Engineer: The target is a bacterial cupin: MDIKRSGSQPSRRAPAENFTGTVRVDPLFQAPEPARVTGSSVTFEPGARTNWHTHPLGQTLLITAGLGWVQRDGGPIEEVRPGDVVWIPPGEKHWHGASPTTAMTHIAIQEALNGETARWLERVSDEDYRR

The starting minibinder is: SLMKKLAKELIKLAKKYLKLGKKVGEFDEAKGYFVVVADIIGPANEEKAIKMAEELIEILKARVKHAEAALKSGNYPKNKKDNQ

Computed backbone of the complex, before any changes:
Amino acid sequence: MDIKRSGSQPSRRAPAENFTGTVRVDPLFQAPEPARVTGSSVTFEPGARTNWHTHPLGQTLLITAGLGWVQRDGGPIEEVRPGDVVWIPPGEKHWHGASPTTAMTHIAIQEALNGETARWLERVSDEDYRR
Amino acid sequence: SLMKKLAKELIKLAKKYLKLGKKVGEFDEAKGYFVVVADIIGPANEEKAIKMAEELIEILKARVKHAEAALKSGNYPKNKKDNQ
């Protein structure tokens, strides 16, 4: 049994190539092979969001704080709140982030396919973000 | 080529899982795997794409096997709630 203590792992800023605005990543776990599951807590400042992207084996988001926005390709922007759980199936193009006025934190859990957890696509423009 | 062989097997498995997944309430997942297959086979002959394809083949074999078992046993959601 291994307990990873809160605050024991350094925070990182999400790479600007794949995110708009200020996004903090707090690593939680990376299971050793043959498991492939990884988890991080991710905090989006107001207006911050991912690019459009897919996950080859899907993604689970657990919303833990604030007010989030999520959108699948071809769907509406949907609001998510603490306690909500979002399942994004393999290959579904989507983005997620904070609302324009309120930060959002979620845990993200995904599996890697030969080390790849995501395929990053185009930026979500301010126009598309506001709708 | 090796990638061409893997691509044929991936497409075959994805089609099989689509039919089974629709019946056992896994239609969104099955549709998504077609996108994942397309993403992998597009860059063809890349060493990383080959390894992703090999791993995905085993994943899809397992999804098909579990969907077949669920269908035979009736152990799946019977109220038809597709994610269409």

Analyst: All structures and effects here are computed rather than measured, with each outcome resting on a prediction of the interface.

Engineer: The binder's Val35 packs on the target's Gly91, and its Lys51 grazes the target's Asn114. True or false: V35S with K51Q would boost affinity.

Analyst: False; predicted affinity drops sharply, and no reliable binding pose emerges. Serine may cover the backbone at Gly91 less well than valine, but either substitution could be responsible.

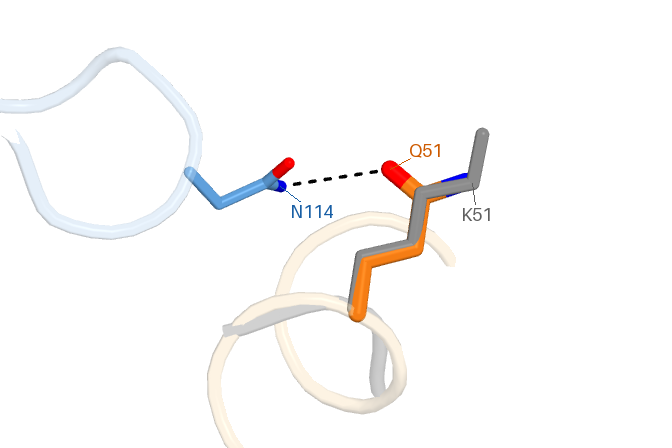
K51Q beside the target's Asn114, with the old side chain gray, the new one orange and target residues blue. These views use one predicted model apiece and draw its polar contacts as dashes; the text goes by what most predictions agree on, which may be fewer bonds.

Engineer: The binder's Met52 lies against the target's Leu113, Asn114 and Glu116. How would M52F change engagement?

Analyst: It weakens predicted engagement. Phenylalanine reaches the same residues, but the binder's Lys48 stops packing on Glu116. A rigid ring may fit this loop less easily than flexible methionine.

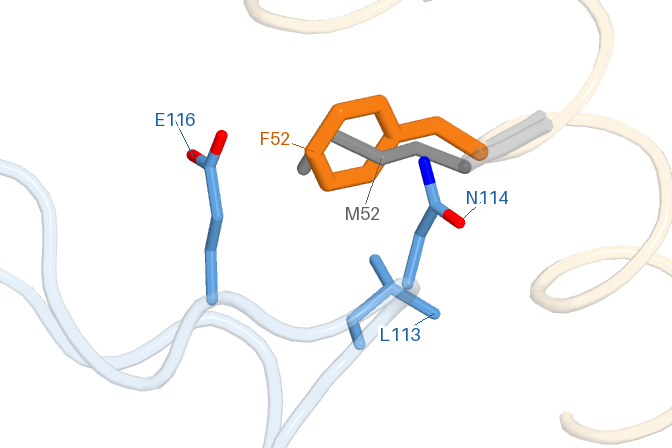
M52F with the target's Leu113, Asn114 and Glu116.

Engineer: The binder's Ile59 packs on the target's Arg36 and Leu57. State how I59E alters the interaction.

Analyst: The predicted interaction is greatly diminished, leaving no dependable pose. Glutamate could in principle pair with Arg36, but placing a charge against greasy Leu57 probably costs more.

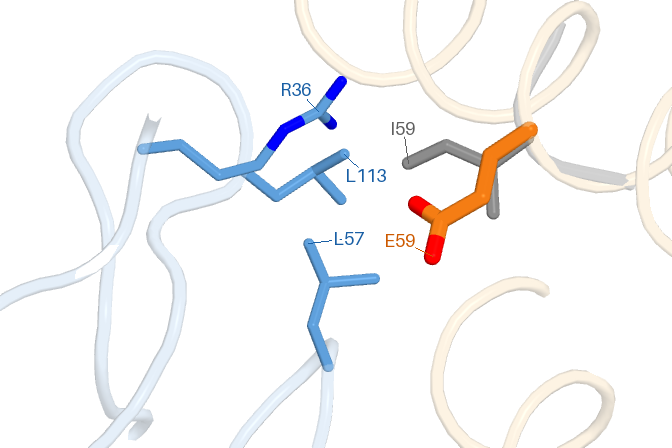
I59E overlaid on the earlier pose, with the target's Arg36, Leu57 and Leu113.

Engineer: The binder's Lys48 packs on the target's Glu116 and forms a salt bridge with it. Suppose K48R were introduced, with V35I at the Gly91 contact. What would happen?

Analyst: Predicted binding weakens. Ile35 still meets Gly91, while Arg48 keeps the salt bridge but loses the packing. Charge alone may not be enough, though the substitutions' effects can't be separated.

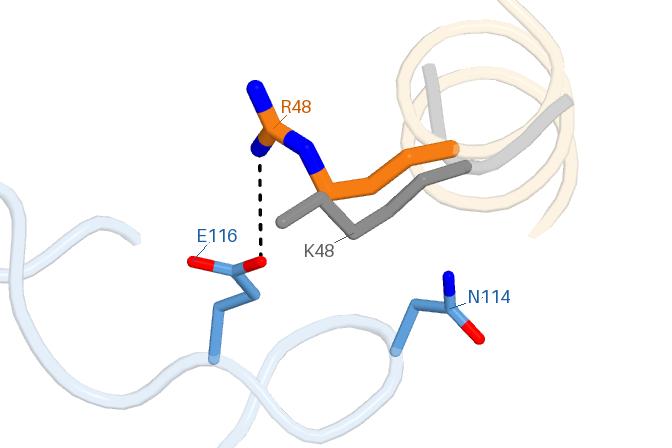
K48R with the target's Asn114 and Glu116.

Engineer: The binder's Tyr33 rests on the target's Leu57 and Pro90. How's binding affected by Y33K?

Analyst: Very negatively, in the prediction, and the binder has no convincing placement. Leucine and proline offer a nonpolar surface that likely suits a broad ring better than a slender, charged chain.

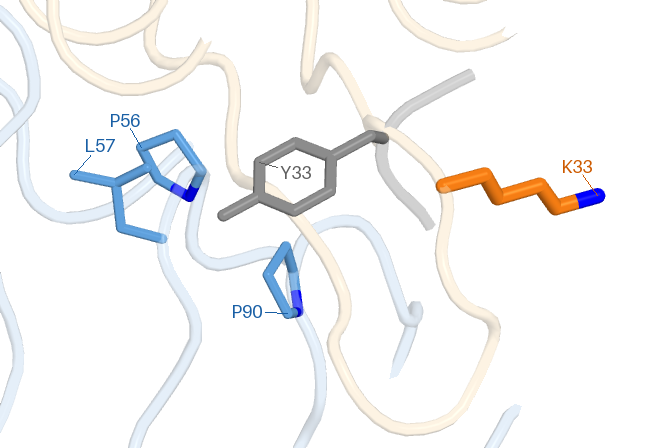
Y33K overlaid on the earlier pose, with the target's Pro56, Leu57 and Pro90.

Engineer: The binder's Glu29 hydrogen-bonds to the target's Trp87, and its Gly32 skims the target's Pro90 and Gly91. Does E29K with G32D favour binding or disfavour it?

Analyst: It strongly disfavours predicted binding, and the pose becomes uncertain. Lysine cannot accept a hydrogen bond from tryptophan, and aspartate adds bulk and charge where room may be scarce. Either could matter.

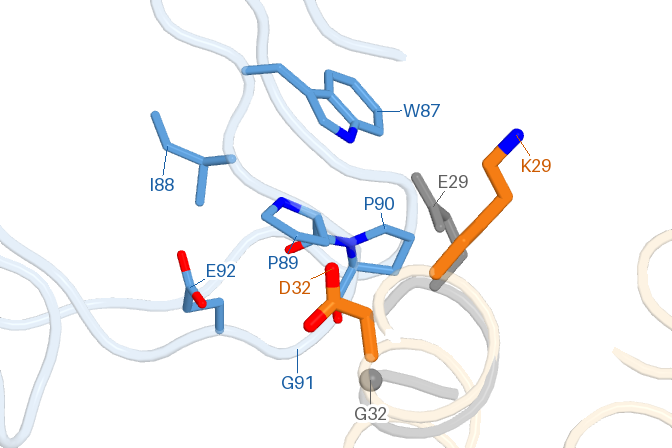
G32D and E29K overlaid on the earlier pose, with the target's Trp87, Pro89, Pro90 and Gly91.

Engineer: Back to the binder's Tyr33, on the target's Leu57 and Pro90. True or false: Y33F would boost affinity.

Analyst: True, predicted affinity goes up, making this the best design so far. Phenylalanine keeps both contacts and sheds only the hydroxyl. Together with the lysine result, that suggests this patch prefers a wholly nonpolar ring.

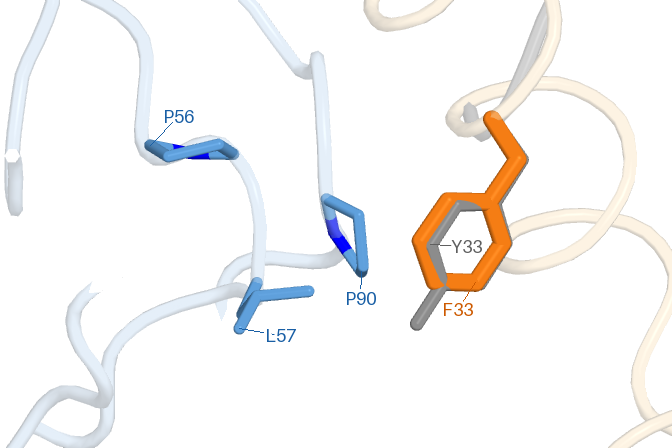
Y33F with the target's Pro56, Leu57 and Pro90.

Engineer: With Phe33 carried forward, the binder's Val36 sits on the target's Pro56 and Pro90, and Lys48 pairs with the target's Glu116. How would V36I with K48H change engagement?

Analyst: It weakens predicted engagement severely, with no trustworthy pose. Isoleucine may crowd the prolines, while histidine, shorter than lysine and mostly neutral, is a poor salt-bridge partner. The loss can't be pinned on either.

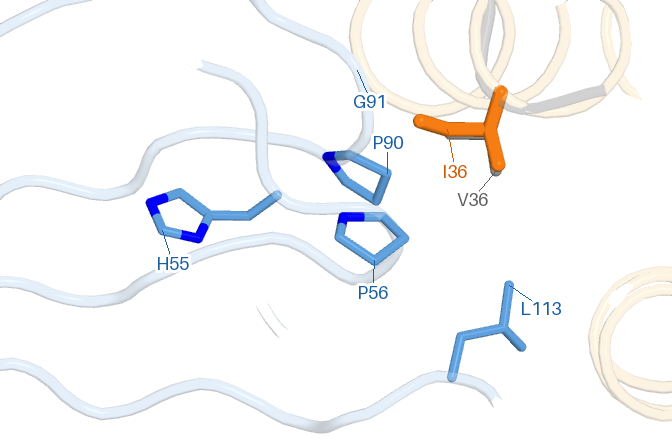
V36I among the target's His55, Pro56, Pro90, Gly91 and Leu113.

Engineer: The binder's Val35 covers the target's Gly91, and Met52 now touches the target's Leu113 and Asn114. State how V35Q with M52W alters the interaction.

Analyst: The modelled interaction is greatly diminished, and no pose is convincing. Glutamine makes a nonpolar contact polar, and tryptophan may be too bulky for the loop, so both are suspects.

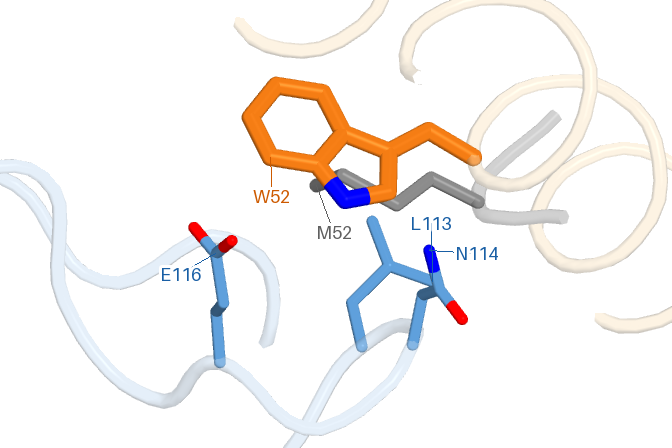
M52W with the target's Leu113, Asn114 and Glu116.

Engineer: Suppose those same two binder residues received V35I and M52F instead. What would happen?

Analyst: Binding is expected to weaken. Ile35 keeps Gly91, and Phe52 adds the target's Glu116 to methionine's contacts. However, the binder's Lys48, Lys51 and Leu56 lose their packing on Glu116, Asn114 and Leu113, respectively. The ring may gain contact at its neighbours' expense.

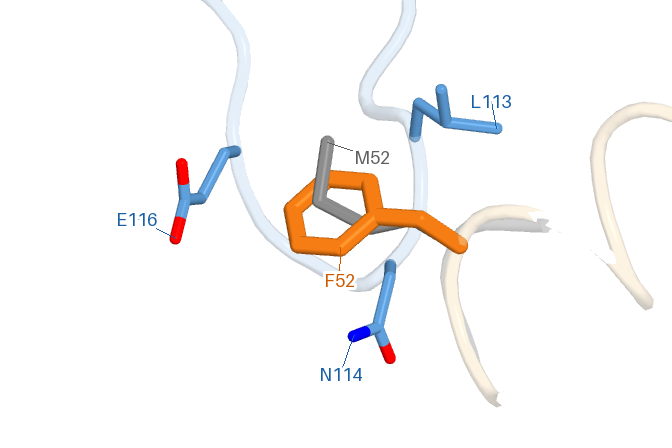
M52F against the target's Leu113, Asn114 and Glu116.

Engineer: The binder's Glu55 forms a salt bridge with the target's Arg36, packs on Leu113 and hydrogen-bonds to the Asn114 backbone. Its Ile59 touches the target's Arg36 and Leu57. How's binding affected by E55D with I59V?

Analyst: Positively, by prediction, and this candidate becomes the best design so far. Asp55 keeps all of glutamate's interactions and also packs on Asn114, which the binder's Lys51 and Met52 relinquish. Val59 retains only Leu57. Shorter side chains may seat this helix more comfortably, but the credit belongs to the pair.

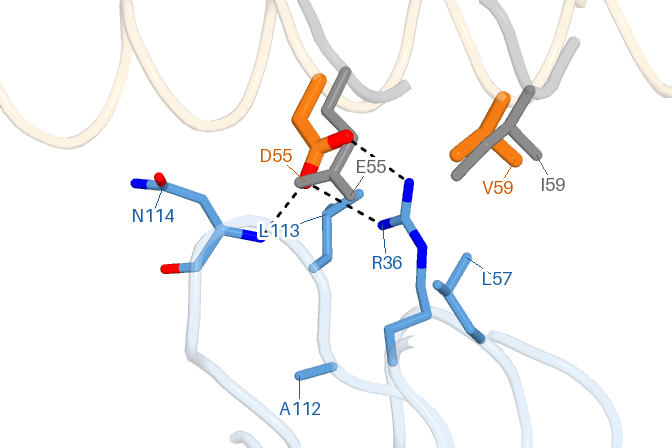
E55D and I59V with the target's Arg36, Leu57, Leu113 and Asn114.

Engineer: Keeping both, the binder's Met52 lies on the target's Leu113 and Glu116, while Asp55 engages the target's Arg36, Leu113 and Asn114. Does M52T with D55L favour binding or disfavour it?

Analyst: It disfavours predicted binding. Thr52 keeps Leu113 and trades Glu116 for packing and a hydrogen bond with Asn114. Leu55 merely rests on Asn114. Losing the salt bridge and backbone hydrogen bond plausibly outweighs what threonine adds.

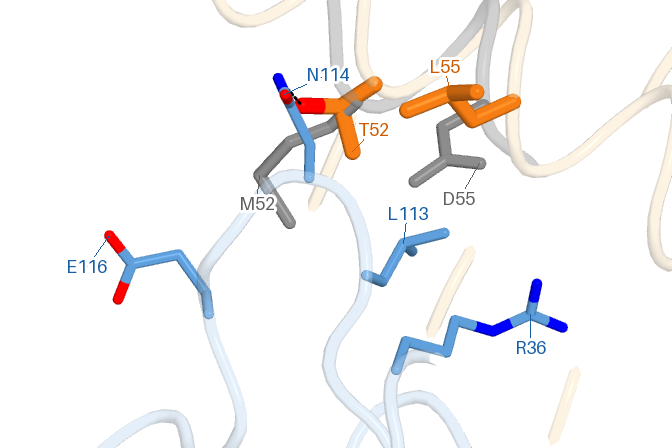
D55L and M52T with the target's Arg36, Leu113, Asn114 and Glu116.

Engineer: The binder's Phe27, in its second helix, and Pro43, in a loop, make no lasting contact with the target. True or false: F27E with P43M would boost affinity.

Analyst: True, predicted affinity rises, and both carry forward in the best design so far. Neither new residue holds a contact with the target, so the contacts don't explain it. An effect on the binder's own fold is possible.

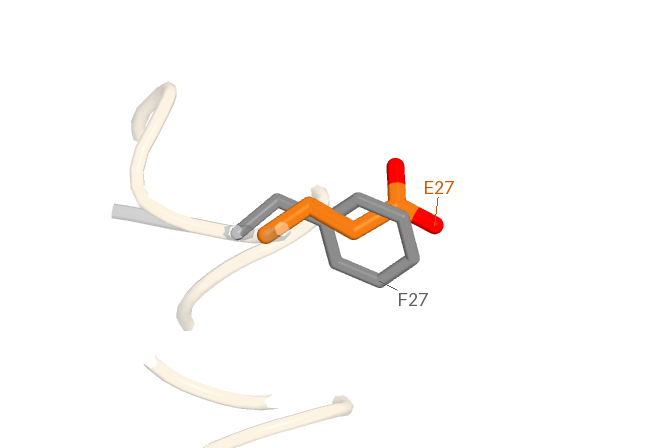
F27E, with no target residue near enough to be drawn.

Engineer: In this background, the binder's Val35 still meets the target's Gly91, and Met52 the target's Leu113 and Glu116. How would V35I with M52F change engagement here?

Analyst: It leaves predicted engagement about unchanged, so the pair isn't kept. Ile35 holds Gly91 and Phe52 adds Asn114, but the binder's Glu29 loses its hydrogen bond to Trp87 and Lys48 its packing on Glu116. The same pair was costly earlier, so its effect seems to depend on the surrounding sequence.

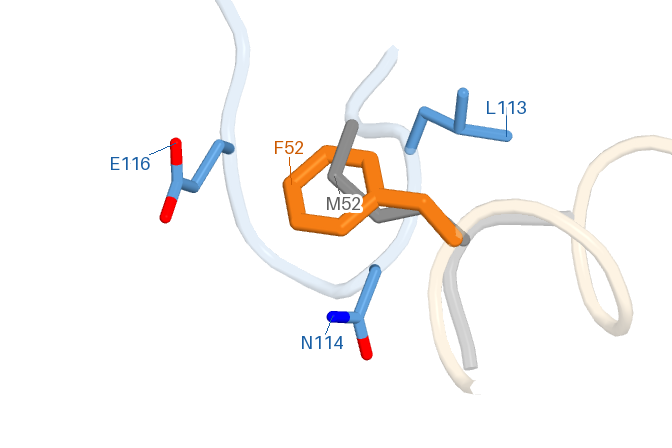
M52F beside the target's Leu113, Asn114 and Glu116.

Engineer: The binder's Asp55 links to the target's Arg36, Leu113 and Asn114 backbone, and Val59 touches the target's Leu57. State how D55G with V59Y alters the interaction.

Analyst: The computed interaction is diminished. Gly55 only brushes Leu113, and Tyr59, for all its size, still packs on Leu57 alone. The missing carboxylate is a likely cause, and glycine also tends to loosen helices, though tyrosine may contribute.

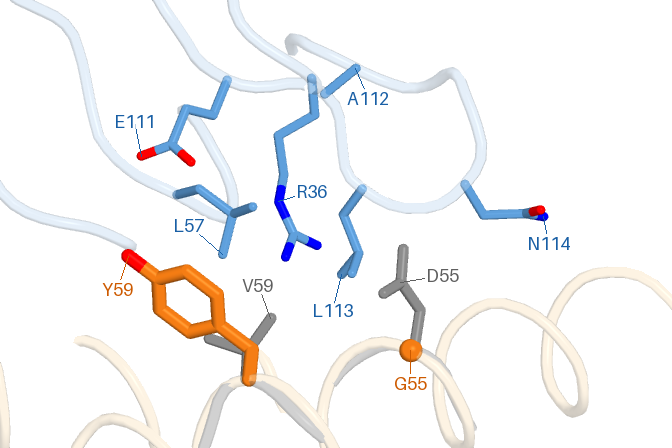
D55G and V59Y with the target's Arg36, Leu57, Leu113 and Asn114.

Engineer: The binder's Glu29 bonds to the target's Trp87, and Gly32 lies just off the target's Pro90 and Gly91. Suppose E29D and G32Y were introduced. What would happen?

Analyst: Binding is predicted to weaken greatly. Asp29 scarcely reaches Trp87, Tyr32 packs on the target's Pro89, and the binder's Asp39 loses its packing on the target's Arg119. Aspartate may be too short, or the ring may wedge the helix away.

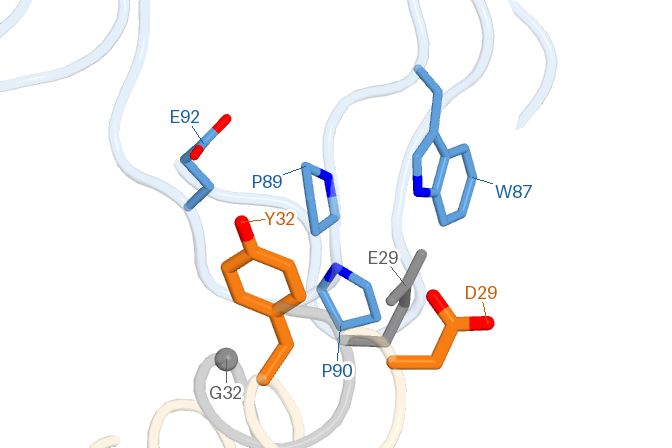
G32Y and E29D with the target's Trp87, Pro89, Pro90 and Glu92.

Engineer: The binder's Val36 touches the target's Pro56 and Pro90, and Asp39 packs on the target's Arg119 and forms a salt bridge with it. How's binding affected by V36L with D39E?

Analyst: Very negatively, according to the prediction. Glu39 preserves both interactions, but Leu36 loses Pro90, and the binder's Met52 loses Glu116. Leucine may fit the prolines poorly, although a longer acid could also shift the helix.

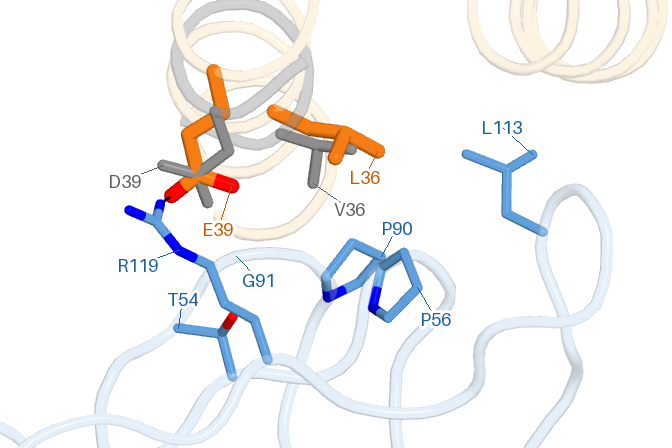
V36L and D39E with the target's Pro56, Pro90 and Arg119.

Engineer: Which design is best overall?

Analyst: The one carrying F27E, Y33F, P43M, E55D and I59V. It has a confidently modelled interface and is predicted to bind far better than the start: SLMKKLAKELIKLAKKYLKLGKKVGEEDEAKGFFVVVADIIGMANEEKAIKMAEDLIEVLKARVKHAEAALKSGNYPKNKKDNQ

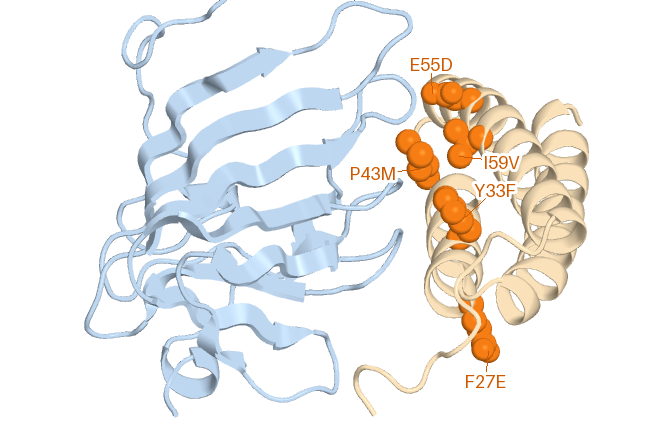
The final complex, with the target pale blue, the binder pale orange and side chains that differ from the start as orange spheres.

Engineer: What does this target want from a binder?

Analyst: The predictions favour a nonpolar centre on two helices, edged with polar contacts. On the binder's second helix, that means Phe33 against the target's Leu57 and Pro90, compact Val36 on Pro56 and Pro90, and Val35 on Gly91. Around them, the binder's Glu29 reaches Trp87, Asp39 pairs with Arg119, and Gly32 leaves room.

On the third helix, they favour flexible Met52 and nonpolar Leu56 on the target's Leu113, Val59 on Leu57, and Lys48 paired with Glu116. A short acid at binder position 55 serves both the target's Arg36 and its Asn114 backbone. Away from the interface, the binder's Glu27 and Met43 are favoured as a pair.

The clearest things to avoid are lysine at binder position 33 and glutamate at 59, both charges against nonpolar surface. Aromatic rings at 52 bring no predicted gain. Polar residues at 35, larger ones at 32 or 36, and removing the acid at 55 also look unfavourable, though that evidence comes only from paired substitutions.